The target is a HicA family toxin from a type II toxin-antitoxin system of Halovivax.

Target sequence: MSRRTYSGDDVMRVLVNSGPFYVDRVNGDHFILRWEPPADHDSDARTVPVPRHDELSTGTLRKVGSQAGMKDFQLFLDWLDRNL

Its binding site spans a helix carrying Asp9, Met12, Arg13, Val16 and Asn17, a strand from Tyr22 to Val26, and neighbouring strands and loops.

The starting design is a 93-residue minibinder: DEDDEGLTPDELADRVARIYGRFRALGEERARRNGSAEPLAHQPPDPEARRRARESASQSAKEIEDIRSGKISPEEARRKLAAYRRILERLLQ

Predicted complex (target, then binder):
Amino acid sequence: MSRRTYSGDDVMRVLVNSGPFYVDRVNGDHFILRWEPPADHDSDARTVPVPRHDELSTGTLRKVGSQAGMKDFQLFLDWLDRNL
Amino acid sequence: DEDDEGLTPDELADRVARIYGRFRALGEERARRNGSAEPLAHQPPDPEARRRARESASQSAKEIEDIRSGKISPEEARRKLAAYRRILERLLQ
């Protein structure tokens, strides 16, 4: 049974603990997560703002997943569920 | 248990900088342990995300400088330190 709601804290922890991101800044309302590519990669760094709400909207979750590099929203949710 | 009362703006800025350094170190350790961002690596970023990422800098440096210069008050800096310590604790659990 997958979880149906996700908090910003949950999403931040999975992106950091199971993904390649680190917490670059904490604003009052957001975590700002960042990934920097290896020096020999031809890739841009990623910045992913994650709101610090107790329950993120579906639209927000889609934006977070896309900014983190995941086009497939369901795969992103499945990944969150497996790593909570 | 740290006592943040009475610290100068420089000292507060240094403490915030140390916590951000710990956030970065923890994230890098977890990334090495995980090997790769497998779900994230198979999807290239769209052009707008790529442009935004290249144009954005690490954001902690501005906050640290604002604390050091006094743009962020010592009271607010202390509140930030307390909150950041709790976040670090959750990441270390």

All structures and binding outcomes here are computed rather than measured. Each mutant changes the running best binder, and its mutations are carried forward only if it takes that place.

Is complex formation favoured or disfavoured by arginine 30 to histidine, arginine 52 to methionine, arginine 54 to glutamate and glutamine 59 to glutamate? Binder Arg30 and Gln59 hydrogen-bond to target Asn17 and Arg25 respectively; the others hardly engage. Neither: predicted binding is about the same. The binder's His30 adds a bond to the target's Val16 backbone, Met52 meets target Thr47 and Pro49, and Glu59 forms a salt bridge with target Arg25. Extra contacts need not bring a gain.

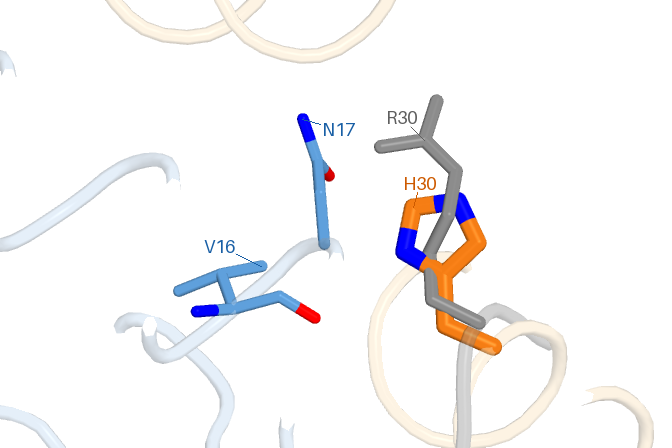
Arginine 30 to histidine near target Val16 and Asn17, with the old side chain gray, the new one orange and target residues blue. Dashes in these pictures mark polar contacts in a single prediction; the description keeps to bonds found in a majority of the models.

Would tyrosine 20 to phenylalanine, phenylalanine 23 to tryptophan, arginine 24 to tyrosine and leucine 91 to phenylalanine be worth keeping? The first three line the target's strand, with Arg24 also pairing with target Glu36, while Leu91 rests on the target's helix. No, predicted binding declines sharply, and no reliable complex emerges. Crowding or the lost salt bridge may be responsible.

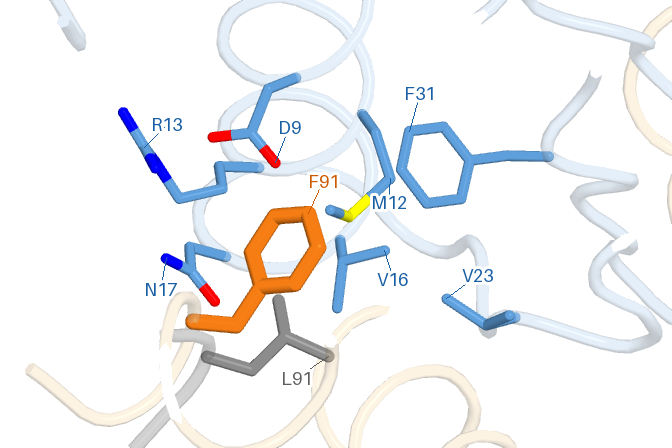
Leucine 91 to phenylalanine, laid onto the earlier pose, near target Met12, Arg13 and Val16.

Do arginine 30 to isoleucine, leucine 40 to histidine, proline 45 to serine and glutamine 59 to phenylalanine make a weaker binder? Binder Leu40 covers target Pro20, Phe21, Ala68 and Met70, Pro45 grazes target Arg46, and the others hold target Asn17 and Arg25. Yes, it is predicted to be far weaker, with no dependable placement. A polar histidine may suit that hydrophobic patch poorly, and isoleucine cannot replace arginine's hydrogen bond.

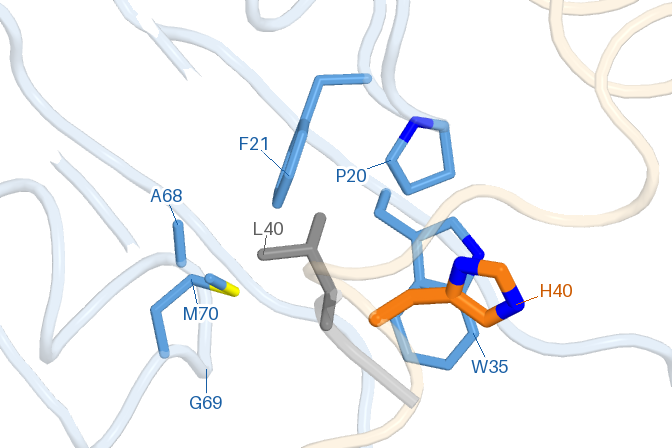
Leucine 40 to histidine near target Pro20, Phe21, Ala68 and Met70.

What is the effect of glutamine 59 to tryptophan, beside target Arg25, and isoleucine 87 to tryptophan, against target Val26 and Phe31? Strongly unfavourable: predicted binding suffers, and the binder's position becomes uncertain. These large rings probably need more room than the site offers.

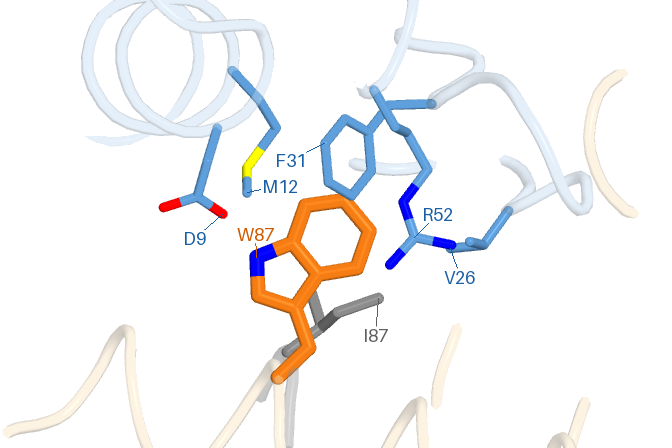
Isoleucine 87 to tryptophan, laid onto the earlier pose, near target Met12, Val26 and Phe31.

Is the complex favoured by tyrosine 20 to isoleucine, phenylalanine 23 to tyrosine, arginine 50 to lysine and tyrosine 84 to phenylalanine? Both original tyrosines hydrogen-bond to the target's Val26 backbone, while Phe23 touches target Val23 and Arg50 target Asp44. It is heavily disfavoured in the prediction, with no trustworthy arrangement. Removing both hydroxyls may release the strand's edge.

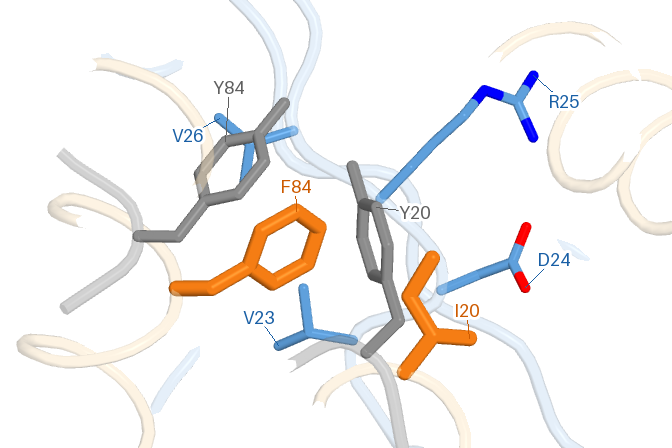
Tyrosine 84 to phenylalanine and tyrosine 20 to isoleucine along target Val23 to Val26.

Would asparagine 34 to histidine and glutamine 43 to isoleucine be worth adopting? The originals hydrogen-bond to the target backbone at Asn17 and Met70 respectively. No, predicted binding declines. Binder His34 preserves its contacts, but Ile43 leaves the target's Met70 loop for Arg46, so the lost bond is a plausible cause.

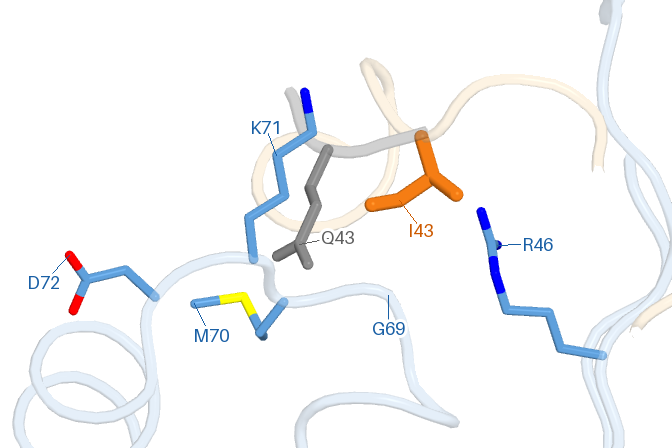
Glutamine 43 to isoleucine near target Arg46, Met70 and Lys71.

Is the binder weakened by asparagine 34 to glutamine, at target Asn17 and Ser18, and glutamate 63 to lysine, at a salt bridge with target Arg25? Yes, greatly, by prediction, and no convincing complex forms. The reversed charge probably repels that arginine, though the longer glutamine could also contribute.

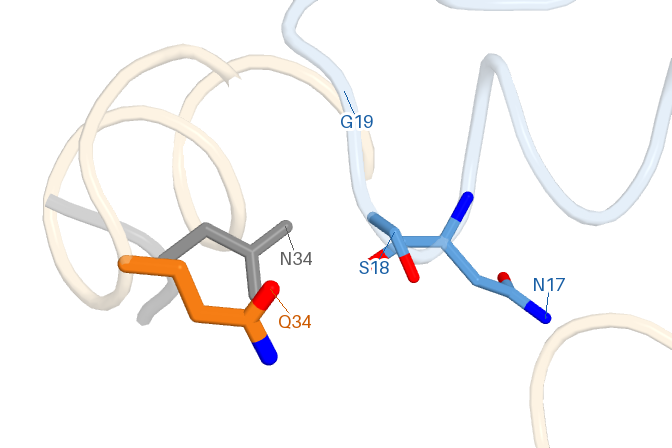
Asparagine 34 to glutamine near target Asn17, Ser18 and Gly19.

How do alanine 37 to glycine and alanine 83 to leucine affect binding? Binder Ala37 touches target Pro20, while Ala83 has no lasting partner. Favourably: predicted binding improves, and this mutant becomes the running best. The binder's Gly37 backbone bonds to target Trp35, and Leu83 reaches target Arg52. Glycine may let the loop settle differently while leucine extends the fourth helix's packing; either could explain the gain.

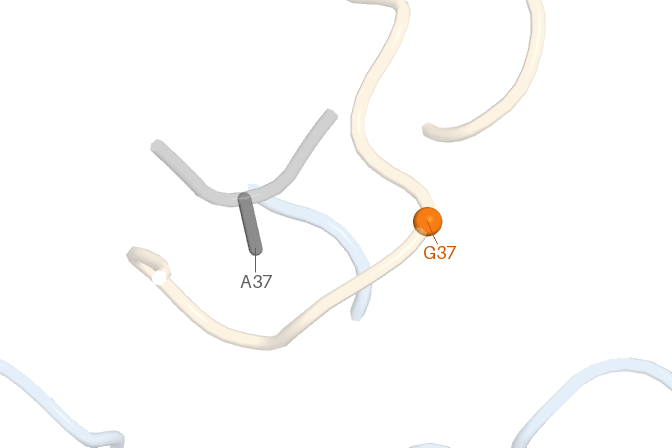
Alanine 37 to glycine, with the old binder laid onto the new pose.

Do leucine 40 to methionine and histidine 42 to aspartate favour or disfavour the complex? Binder Leu40 now lies against target Ala68, Met70 and Trp79, and His42 against target Lys71. Neither: predicted formation is essentially unaffected. Binder Met40 meets target Met70, Leu75 and Trp79, and Asp42 bonds to the target's Lys71 backbone, apparently an even exchange.

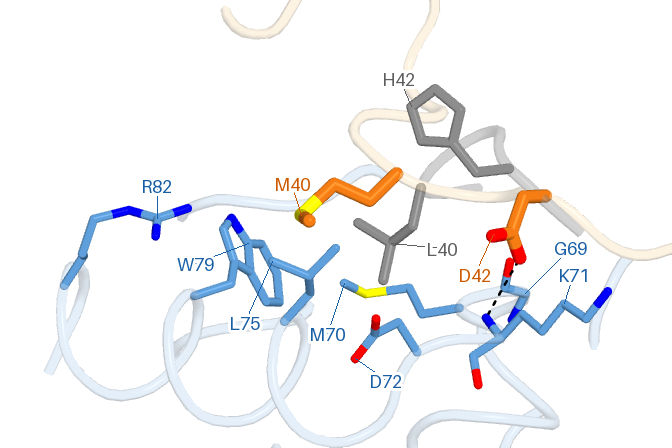
Leucine 40 to methionine and histidine 42 to aspartate near target Met70, Lys71 and Trp79.

Are arginine 52 to leucine and leucine 91 to tyrosine worth keeping? Binder Arg52 brushes target Thr47, and Leu91 nestles among target Met12, Arg13 and Val16. No, modelled binding declines. Binder Leu52 gains packing against target Thr47 and Pro49, but Tyr91 trades target Met12 and Arg13 for Val23, suggesting that a ring fits the leucine's niche poorly.

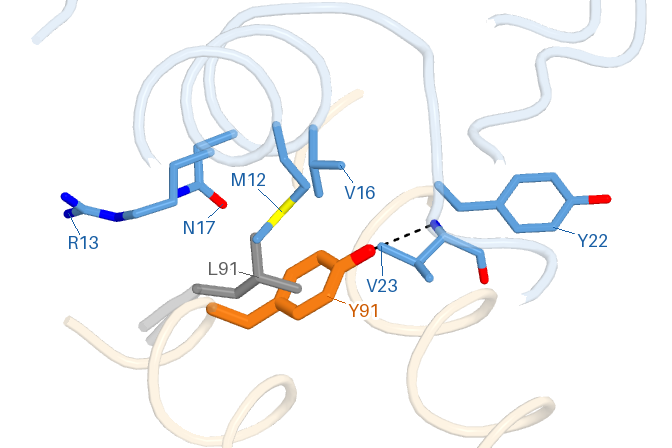
Leucine 91 to tyrosine near target Met12, Arg13, Val16 and Val23.

Does binding weaken with glycine 27 to alanine, histidine 42 to phenylalanine, alanine 49 to arginine and tyrosine 84 to arginine? Binder His42 touches target Lys71 and Tyr84 target Val26; the others only skim the surface. Yes, it is predicted to weaken. Binder Phe42 finds the patch around target Phe21, Ala27 meets target Tyr22, and Arg84 bonds to target Val26. Hydrogen bonds to target Asn17 and Arg34 disappear elsewhere, perhaps outweighing those gains.

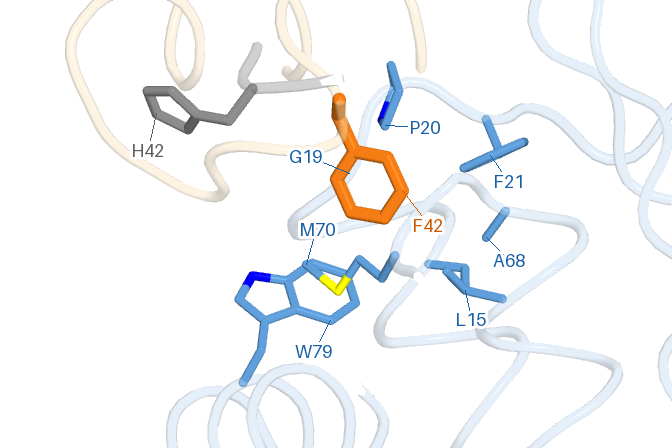
Histidine 42 to phenylalanine near target Pro20, Phe21 and Met70, with the old binder laid onto the new pose.

What follows from arginine 24 to valine and histidine 42 to asparagine? Binder Arg24 hydrogen-bonds to target Tyr22 and pairs with target Glu36, while His42 touches target Lys71. The effect is unfavourable: predicted binding suffers. Binder Val24 retains only packing against the tyrosine, and Asn42 disengages. Losing arginine's reach and charge is a likely cost.

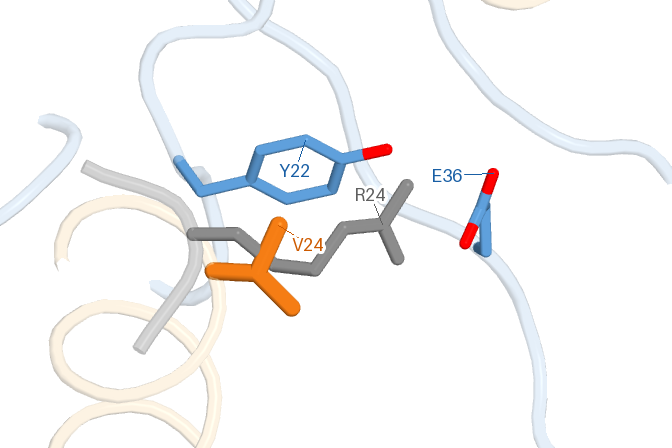
Arginine 24 to valine near target Tyr22 and Glu36.

Is complex formation favoured or disfavoured by tyrosine 20 to phenylalanine, against target Asp24 and Arg25, and histidine 42 to aspartate, against target Lys71? It is favoured in the prediction, making this the running best. Binder Phe20 stays on target Arg25, while Asp42 has no steady partner. Binder Glu38, Ser56 and Ser58 engage target Trp35, Arg34 and Asp24 respectively, as binder Asn34 lets go. The benefit may come from this wider adjustment.

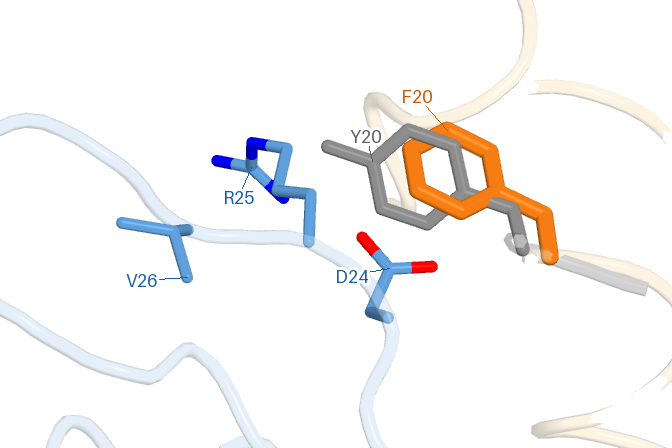
Tyrosine 20 to phenylalanine near target Asp24, Arg25 and Val26.

Would it pay to adopt phenylalanine 20 to leucine, alanine 53 to isoleucine, glutamate 63 to aspartate and leucine 83 to methionine? Binder Phe20 meets target Arg25, Leu83 meets target Val26 and Arg52, and the others make only glancing contact. No, predicted binding falls steeply. Binder Leu20 and Met83 keep those partners, and Ile53 spreads across target Ala45 to Thr47. Its bulk may shift the binder, since bonds to target Asn17, Asp24 and Arg34 give way to others.

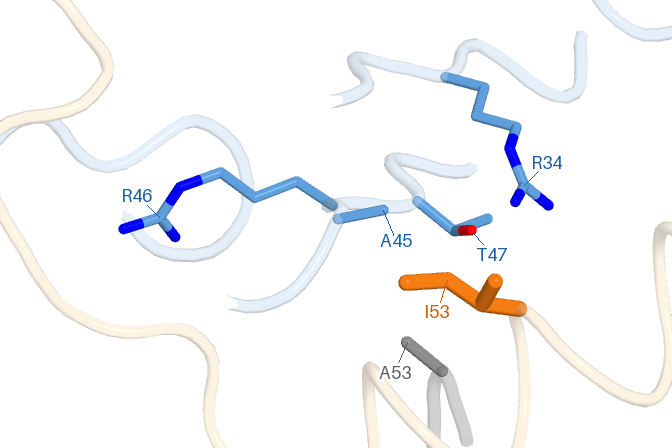
Alanine 53 to isoleucine near target Ala45, Arg46 and Thr47, with the old binder laid onto the new pose.

Do glycine 27 to alanine, arginine 30 to histidine, leucine 40 to methionine and serine 60 to alanine weaken the binder? In order, the originals graze target Tyr22, bond to Asn17, cover the Met70 patch and touch Asp24. In fact it is predicted to be stronger, and becomes the running best. Binder Ala27 settles against target Tyr22, but the other positions loosen their contacts, so these explain little. Alanine may also steady the binder's helices.

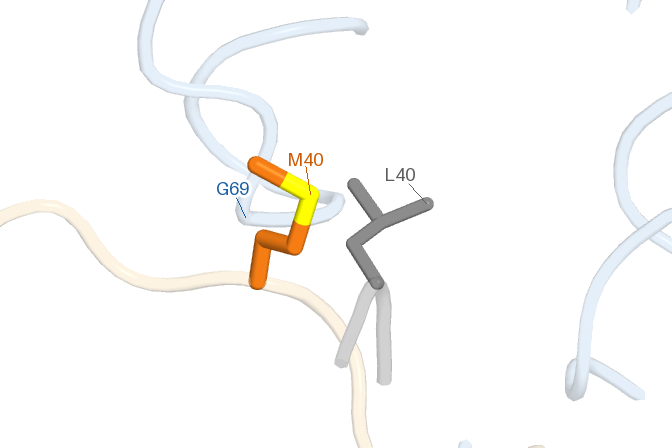
Leucine 40 to methionine near target Gly69, with the old binder laid onto the new pose.

What is the effect of histidine 30 to serine, glycine 37 to valine, glutamate 38 to tyrosine and proline 45 to aspartate? Binder His30 touches target Asn17, Gly37 and Glu38 hold target Trp35, and Pro45 is free. Neutral: predicted binding hardly changes. Binder Ser30 bonds to the backbone around target Asn17, and Tyr38 covers the target's Phe21 patch, but Val37 loses the bond to target Trp35. Gains and losses may cancel.

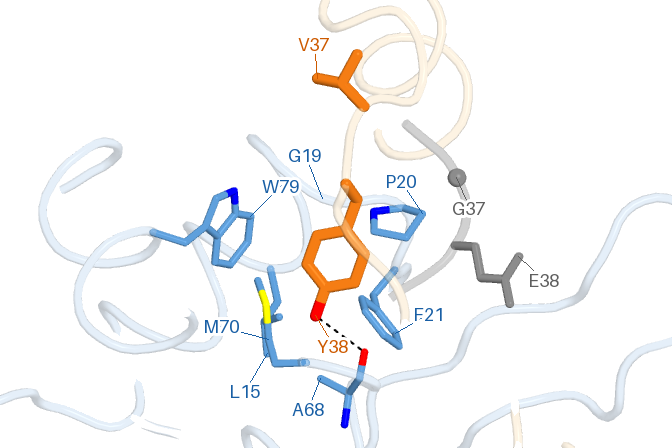
Glutamate 38 to tyrosine and glycine 37 to valine near target Pro20, Phe21 and Trp79, with the old binder laid onto the new pose.

Is the complex favoured by arginine 24 to glutamate and arginine 90 to phenylalanine? The first arginine pairs with target Glu36, the second with target Asp9 and Asp10. It is strongly disfavoured in the prediction, leaving no credible bound structure. These acidic partners probably need positive charge opposite them.

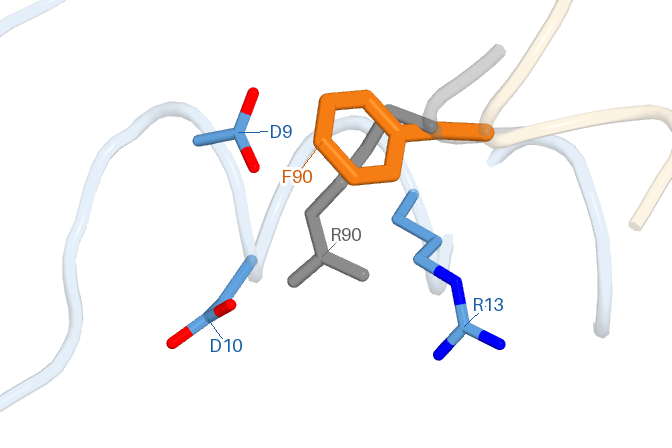
Arginine 90 to phenylalanine, laid onto the earlier pose, near target Asp9, Asp10 and Arg13.

Would phenylalanine 23 to glutamate, glutamate 38 to phenylalanine, proline 39 to valine and serine 56 to phenylalanine be worth keeping? Binder Phe23 covers target Val23, Glu38 and Pro39 lie against target Trp35, and Ser56 bonds to target Arg34. No, predicted binding drops severely. Binder Phe38 and Phe56 find hydrophobic partners, but bonds to target Arg34 and Trp35 vanish. The displaced loops and a charge against nonpolar target Val23 may both hurt.

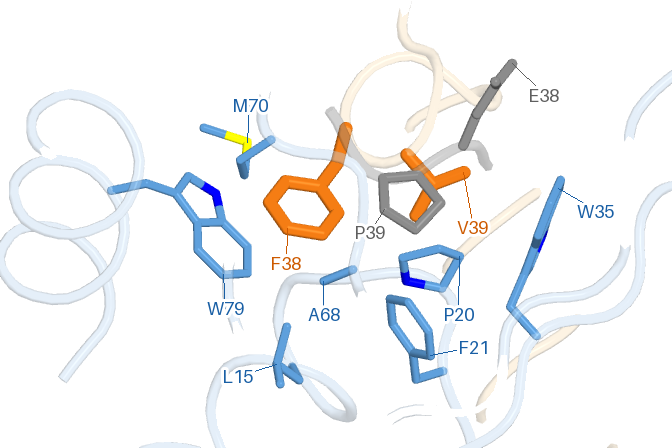
Glutamate 38 to phenylalanine and proline 39 to valine near target Phe21, Trp35 and Met70, with the old binder laid onto the new pose.

The best design overall carries Phe20, Ala27, His30, Gly37, Met40, Asp42, Ala60 and Leu83. Its interface is modelled with confidence, and it is predicted to bind far better than the start.

Final sequence: DEDDEGLTPDELADRVARIFGRFRALAEEHARRNGSGEPMADQPPDPEARRRARESASQAAKEIEDIRSGKISPEEARRKLALYRRILERLLQ

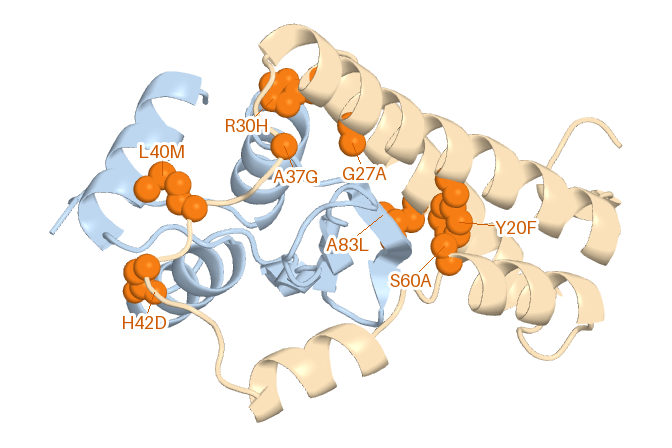
The final complex, with the target pale blue, the binder pale orange and side chains that differ from the start as orange spheres.

What, then, does this target want? The predictions favour hydrophobic cover along its strand: binder Phe20 on target Arg25, Phe23 on target Val23, a small Ala27 on target Tyr22, and Leu83 and Tyr84 on target Val26, with the tyrosine also bonding to the backbone. Aliphatic binder Ile87 and Leu91 suit the surface around target Met12. Positive charge is favoured at binder Arg24, facing target Glu36, and Arg90, facing target Asp9 and Asp10. Small binder loop residues, Gly37 and Ser56, offer backbone hydrogen bonds to target Trp35 and Arg34.

The predictions discourage removing those charges, putting rings at binder positions 87 or 91, and replacing the ring at position 20 with an aliphatic chain. Reaching the target's Phe21 patch with a new aromatic brings no predicted gain in mutants that lose other contacts. Because the mutations come in groups, each preference for a single position remains an inference.